# Fitting a helical minibinder to a BlaI/MecI/CopY family regulator

The surface this binder covers is made mostly of helices and their adjoining loops, with aromatic and aliphatic side chains lying among charged ones. It belongs to a BlaI/MecI/CopY family transcriptional regulator from a Saprospiraceae bacterium.

Target sequence: MNNLNPLEEEIMQLFWELEKAFPKEIIAYLKEPIPPYNTVLSTIRKLEKEGYLAFRRFGKSHQYYPLVKKGEYSRSFFKKLYHKYLNSDKAELLSYFMEEEDMDTEDIKKLLKSMKDKNHD

Starting minibinder, 81 residues: SDEEKEEALEFIGRFVRSVAQDLFSFIDRQREEAEEKTEEAEREYRRARRSVRDDLEFLRDRFLRRYGDDRIREIFRRLLQ

Predicted starting complex, target first:
Amino acid sequence: MNNLNPLEEEIMQLFWELEKAFPKEIIAYLKEPIPPYNTVLSTIRKLEKEGYLAFRRFGKSHQYYPLVKKGEYSRSFFKKLYHKYLNSDKAELLSYFMEEEDMDTEDIKKLLKSMKDKNHD
Amino acid sequence: SDEEKEEALEFIGRFVRSVAQDLFSFIDRQREEAEEKTEEAEREYRRARRSVRDDLEFLRDRFLRRYGDDRIREIFRRLLQ
């Protein structure tokens, strides 16, 4: 999942807060300087094509709603941070905790001991 | 077992604190080393810190579901201040 540019991120934050909205409602909440309507509309359509948004048709208008949850976006961004800023073992273990729901206590202990053994040298 | 649970909670606390320290320290260091504190740089800083907070909260909730122990809330509360 790719990073959103600032306008895309502001628009997605609004959709996560509003849950669903028409483009004109989004532009009403954007921070100044407010982009032209066509820029906002094309950005919303790009997000829809990239799978961040879907829409329902209401007559001639499209009401958009998020397909990607806020948490899903945040976790995708954070995985890049893990591998750039943590050592490899720590990043892999963190990713495992974020993904694995059924990790038992003994698995955690084994992973901890493995980390300690590697750090011995 | 209760002994295994206690060991897991101790490990979780140490691990999560270590990860949080590394990530926040790196983010704060990048902000301090920036040549200029532009609005864009400040926005990126706040976004990065928020992302770390969001992941720590997700992890807290996951460990709470698995262990059901209020000590997990305390471990994360200090990190999320």
């Amino acid at each position: 999942m790719n990073n959103l540019n600032p306008l895309e991120e502001e628009i997605m934050q609004l959709f996560w807060e509003l849950e669903k909205a028409f483009p004109k409602e989004i532009i009403a909440y954007l921070k100044e300087p407010i982009p032209p309507y066509n820029t906002v509309l094309s950005t919303i359509r790009k997000l829809e094509k990239e799978g961040y948004l879907a829409f329902r048709r209401f007559g001639k208008s499209h009401q958009y709603y998020p397909l990607v949850k806020k948490g899903e976006y945040s976790r995708s961004f954070f995985k890049k941070l893990y591998h750039k800023y943590l050592n490899s073992d720590k990043a892999e273990l963190l990713s495992y905790f974020m993904e694995e729901e059924d990790m038992d206590t003994e698995d955690i202990k084994k992973l901890l001991k493995s980390m300690k053994d590697k750090n011995h040298d | 077992s209760d002994e295994e649970k206690e060991e897991a909670l101790e490990f979780i606390g140490r691990f999560v604190r270590s990860v949080a320290q590394d990530l926040f320290s790196f983010i704060d260091r990048q902000r301090e080393e920036a040549e200029e504190k532009t609005e864009e740089a400040e926005r990126e800083y706040r976004r990065a810190r928020r992302s770390v907070r969001d992941d720590l909260e997700f992890l807290r909730d996951r460990f709470l579901r698995r262990y059901g122990d209020d000590r997990i809330r305390e471990i994360f509360r200090r990190l999320l201040q």

Every structure here is a computed model, and every effect on binding is predicted from such models, not measured. All changes are to the binder, and each variant is built from and compared with the current lead, the best design so far.

## E4K and L59W

Do E4K, in the binder's first helix, and L59W, in its second, damage binding to the target? They do; predicted binding suffers. One change reverses a charge and the other adds a bulky ring. Neither the starting design nor the variant can be placed reliably on the target, so contacts cannot explain the loss.

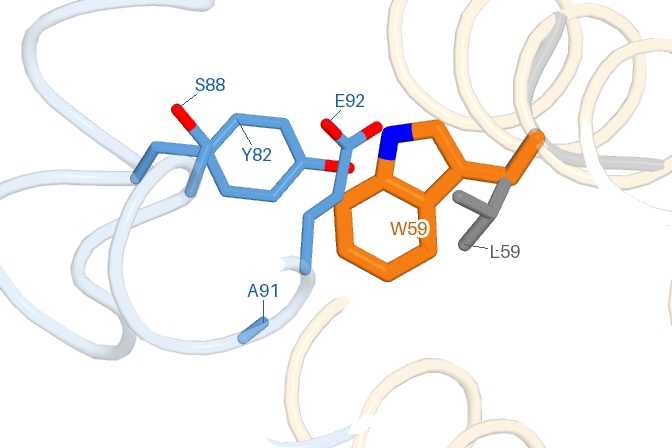
L59W near target Y82, S88, A91 and E92, with the old binder laid onto the new pose, the old side chain gray, the new one orange and target residues blue. Only one of the repeated predictions is pictured each time, with dashes for its possible hydrogen bonds; the discussion ignores those that don't recur across predictions.

## S51K and R66Y

Do S51K and R66Y, both in helix 2, bring about stronger binding than the current lead's? No; computed binding is about the same. The helix gains a positive charge at one site and trades one for an aromatic ring at another. Its placement stays uncertain, and the starting design remains the lead.

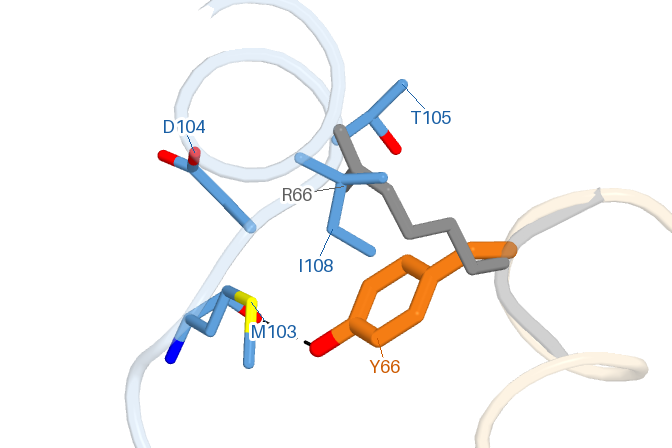
R66Y near target M103, D104, T105 and I108, with the old binder laid onto the new pose.

## E7I and R62F

Following E7I in helix 1 and R62F in helix 2, how does the binder compare with the current lead? It is predicted to bind worse. Two charged side chains become hydrophobic, yet the extra greasy surface yields no dependable binding arrangement, and there are no trustworthy contacts to interpret.

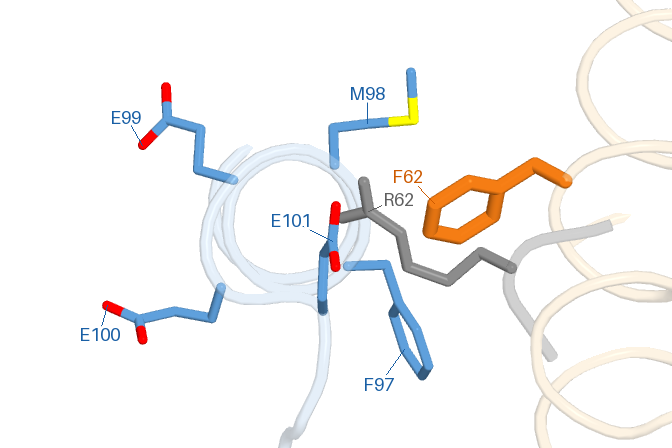
R62F with target F97, M98, E99, E100 and E101.

## L59W

Does L59W on its own harm binding? It does; modelled binding falls. Tryptophan is thus unfavorable at this helix 2 position even without E4K. Its size may be the trouble, but with the binder's position still unresolved, that is only a guess.

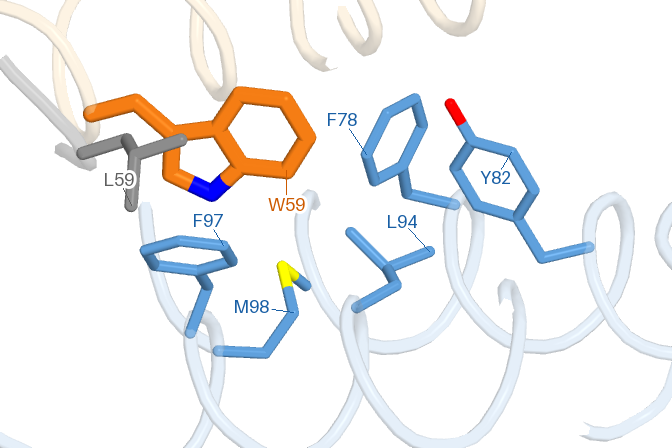
L59W with target F78, Y82, L94, F97 and M98.

## D55G

Does D55G, in helix 2, give stronger binding than the current lead's? Yes, predicted binding is far stronger. The binder now takes up a well-defined position, with G55 just grazing target F78 and M98.

An aspartate here would probably push a charge against those hydrophobic side chains, at the cost of its surrounding water. Glycine usually makes a helix less stable, but having no side chain, it may let this one lie close to the target. D55G is carried forward.

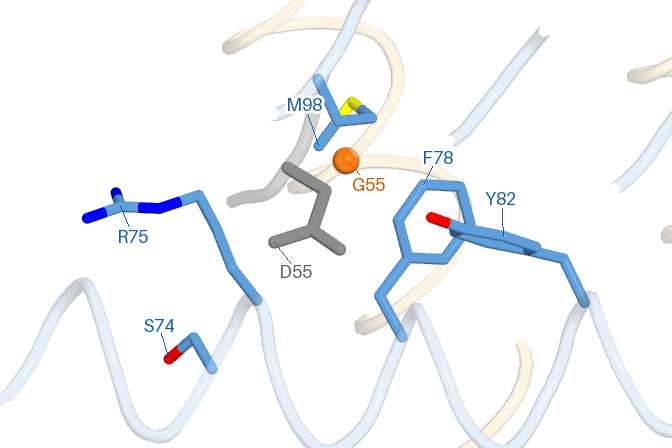
D55G with target S74, R75, F78, Y82 and M98.

## F15L

After F15L in helix 1, how does binding compare with the current lead's? It is predicted to be comparable. Binder F15 rests against target K90, L93, L94 and F97, while the smaller leucine reaches only L93 and F97. Elsewhere, binder L59 picks up target L94, and binder Y67 leaves target I108. Leucine seems to keep enough of the hydrophobic patch covered, but offers no advantage, so F15 stays.

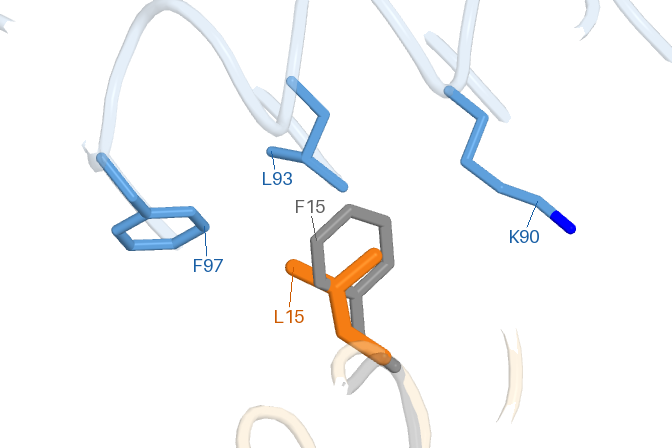
F15L near target K90, L93 and F97, with the old binder laid onto the new pose.

## D22E and F58R

Do D22E in helix 1 and F58R in helix 2 weaken binding? They don't; computed binding is stable. Glutamate preserves the aspartate's salt bridge to target K90 and its contact with L86, and also lies against K90. At position 58, arginine keeps the phenylalanine's contact with target R75 but loses M98, while binder Y67 gains a hydrogen bond to target T105. Small gains and losses may cancel, and neither change is kept.

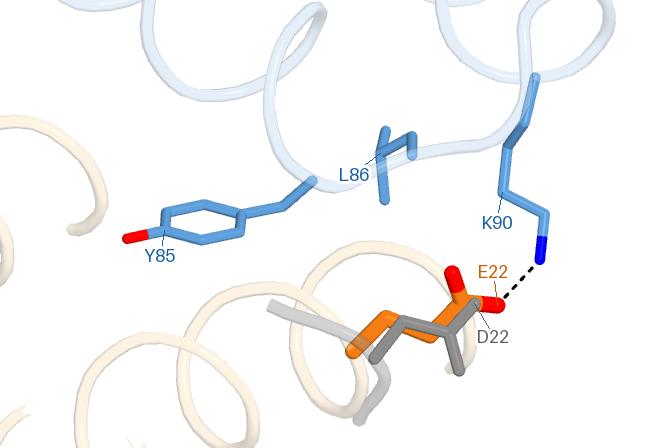
D22E with target Y85, L86 and K90.

## F15H and R62V

Do F15H and R62V together strengthen binding? No, predicted binding weakens. The more polar histidine gives up the target patch of K90, L93, L94 and F97, and only brushes N119. In helix 2, R62 hydrogen-bonds to the backbone of target M98 and E100 and leans on E101, whereas the short, nonpolar valine finds no lasting partner.

Binder R43 and R66 gain contacts with target P6 and I108, respectively. However, binder E4 loses its salt bridge to target K109, and binder D22 and L59 come away from target L86 and F97. Either change could be responsible, and both are dropped.

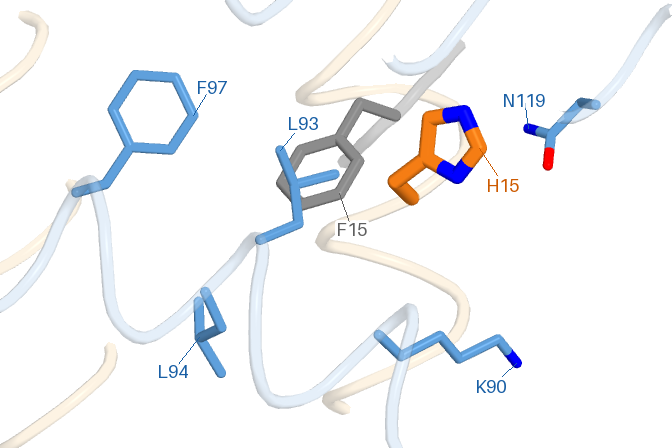
F15H with target K90, L93, L94, F97 and N119.

## L23V and F58E

With L23V in helix 1 and F58E in helix 2, how does the binder fare against the current lead? It is predicted to bind far worse, and it no longer has a reliable position on the target. In the lead, L23 nestles among target F78, Y82, Y85 and L86, and F58 lies on target R75 and M98. Valine may be too short to fill that largely aromatic cluster, and glutamate may sit poorly beside the methionine, despite the nearby arginine. The two effects cannot be separated.

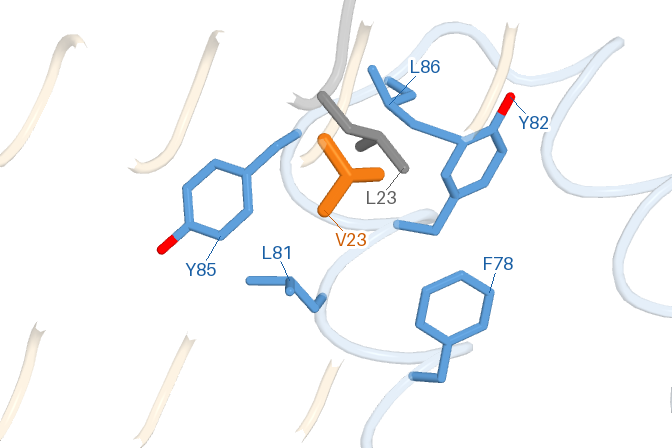
L23V with target F78, L81, Y82, Y85 and L86.

## F63W and R66K

Do F63W and R66K, both in helix 2, damage binding? They don't; modelled binding holds steady. Binder F63 touches target F97 and M103, and tryptophan retains only F97. Binder R66 lies against target M103 and hydrogen-bonds to its backbone, while lysine merely skims D102, M103 and D104. A new hydrogen bond from binder Y67 to the same M103 backbone may compensate. The lead is unchanged.

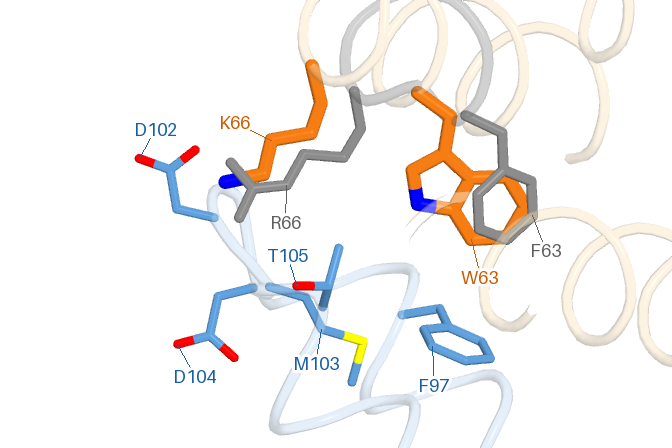
R66K and F63W with target F97, D102, M103, D104 and T105.

## R47Y and G55F

Do R47Y and G55F, both in helix 2, produce tighter binding than the current lead's? No, predicted binding drops sharply, and the binder's placement becomes uncertain. In the lead, R47 hydrogen-bonds to target Y73 and rests on F77. Although phenylalanine is a chemical match for target F78 and M98, there may be no room for it at position 55. Losing the arginine could also contribute.

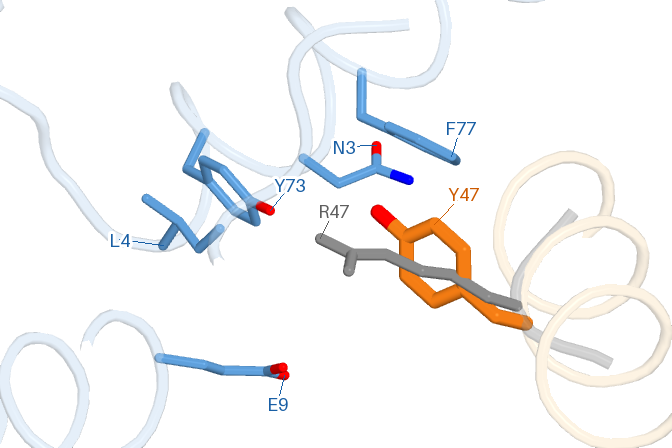
R47Y near target N3, L4, E9, Y73 and F77, with the variant laid onto the earlier design's pose.

## F58Y

Following F58Y, how does the binder compare with the current lead? It is expected to bind comparably. Tyrosine lies against target R75 and M98 just as phenylalanine does, and its hydroxyl adds no new interaction with the target. The change is not adopted.

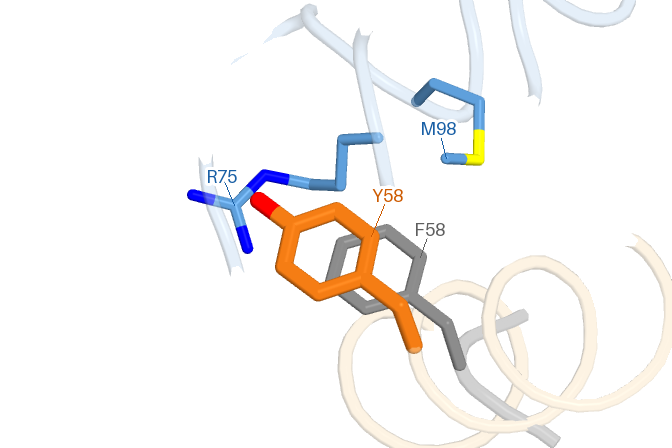
F58Y with target R75 and M98.

## A8M and G55V

Do A8M in helix 1 and G55V in helix 2 hurt binding? They do; computed binding suffers badly. Locally, both turn a glancing touch into real packing: methionine against target I108, and valine against target F78 and M98. Yet binder F11, Q30 and Y67 lose their respective contacts with target M115, Y85 and I108.

Added bulk at either site may prop the binder away from its other partners. A fuller contact in one spot need not make a better interface, and the lead keeps A8 and G55.

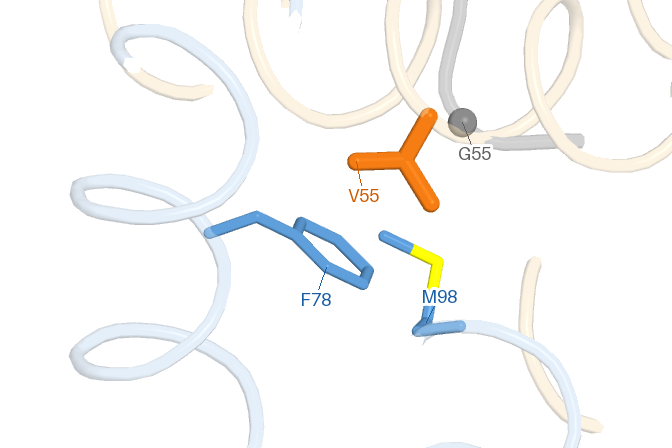
G55V with target F78 and M98.

## R14V and A48D

Do R14V in helix 1 and A48D in helix 2 bring about stronger binding? Yes, stronger binding is predicted. Neither arginine nor valine at position 14 has a steady target contact, and position 48 meets target L81 as either alanine or aspartate, so the local contacts do not explain the gain.

The differences appear elsewhere: binder E39 now meets target P33, and binder R43 meets target P6 and L7. This suggests a subtle shift in how helix 2 sits, though neither change can be credited alone. Both are carried forward.

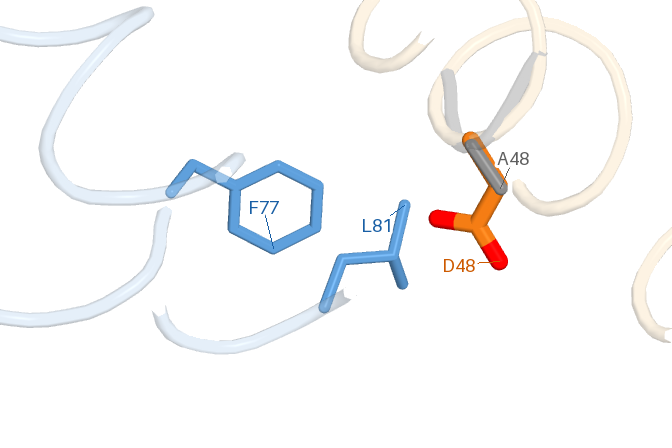
A48D near target F77 and L81, with the old binder laid onto the new pose.

## F26R and F58L

After F26R in helix 1 and F58L in helix 2, how does the binder compare with the current lead? It is predicted to bind better. Arginine keeps the phenylalanine's contact with target Y85, plausibly because its long chain and flat charged tip can also lie along a ring. Leucine retains target R75 and M98 and adds S74.

Nearby, binder Q30 gains a hydrogen bond to target Y85, binder L59 reaches target L94, and binder R62 reaches target E99. Both helices appear to settle more snugly, and the two changes enter the lead together.

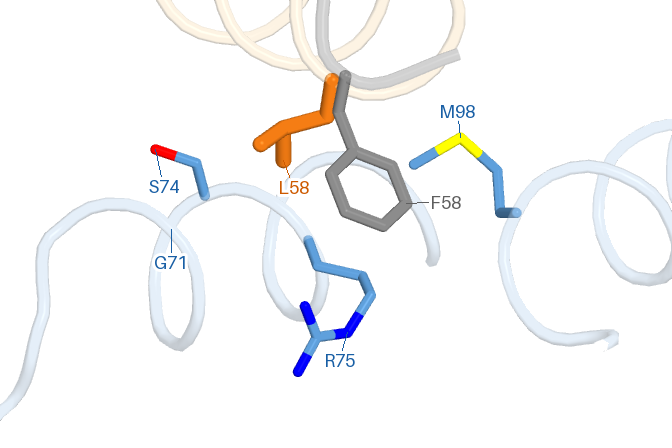
F58L with target G71, S74, R75 and M98.

## D22Q and Q30D

Do D22Q and Q30D, both in helix 1, impair binding? They don't; predicted binding stays level. Glutamine at position 22 still touches target L86, replaces the salt bridge to K90 with a hydrogen bond, and adds another to the backbone of Y85. Aspartate at position 30 keeps the hydrogen bond to target Y85 but no longer lies against it, and binder R43 loses a hydrogen bond to the backbone of target K31. The exchanges seem to balance, and neither change is kept.

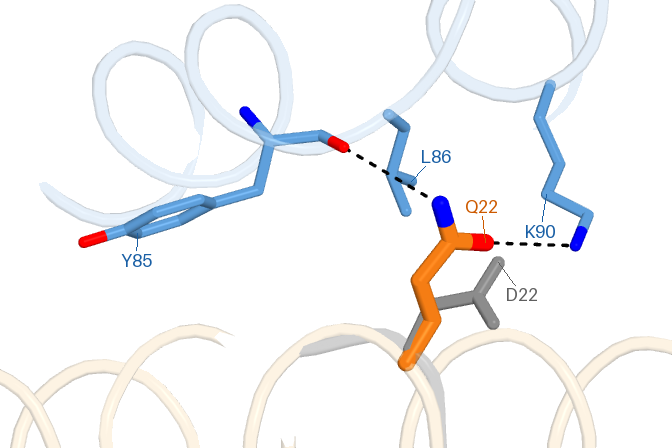
D22Q with target Y85, L86 and K90.

## The resulting design

The best design overall carries R14V, F26R, A48D, D55G and F58L. It is predicted to bind far better than the start, with a confidently modelled interface.

Final sequence: SDEEKEEALEFIGVFVRSVAQDLFSRIDRQREEAEEKTEEAEREYRRDRRSVRDGLELLRDRFLRRYGDDRIREIFRRLLQ

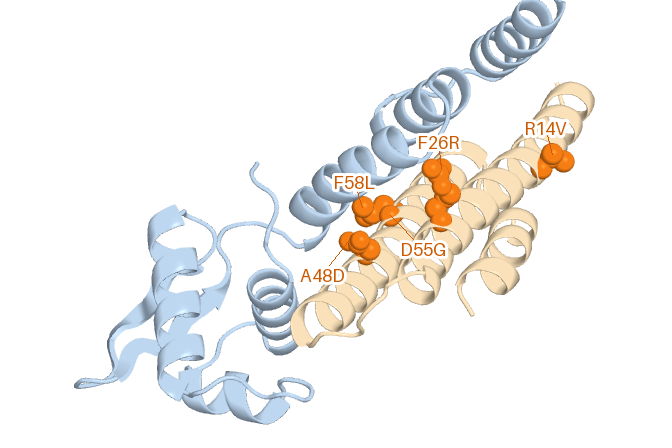
The whole final complex, with the target pale blue, the binder pale orange and the side chains that differ from the start as orange spheres.

## What this target wants from a binder

The predictions favor two helices that lie close against the target's hydrophobic side chains. The clearest preference is for glycine at binder position 55, opposite target F78 and M98. Aspartate is far worse there, as are the variants with valine or phenylalanine, though each of those carries a second change.

Around that point, the models favor hydrophobic packing: binder L23 among target F78, Y82, Y85 and L86, phenylalanine or leucine at position 15 against target L93 and F97, and binder L59 and an aromatic residue at 63 against target F97. Position 58 accepts several side chains, with leucine in the best design alongside R26, which lies on target Y85.

Polar contacts complete the modelled interface. Position 22 can meet target K90 with an acid or an amide, and binder Q30 hydrogen-bonds to target Y85. Binder R43, R50 and D54 form salt bridges with target E10, E9 and K70, respectively, although no variant tests them. Binder R47, R62 and R66 hydrogen-bond to the target's backbone, with R66 appearing replaceable.

The predictions argue against bulk or a negative charge at position 55, and against tryptophan at 59, at least in the starting design. With less certainty, because the changes come in pairs, they also discourage shortening L23, placing histidine at 15 or glutamate at 58, and giving up R47 or R62.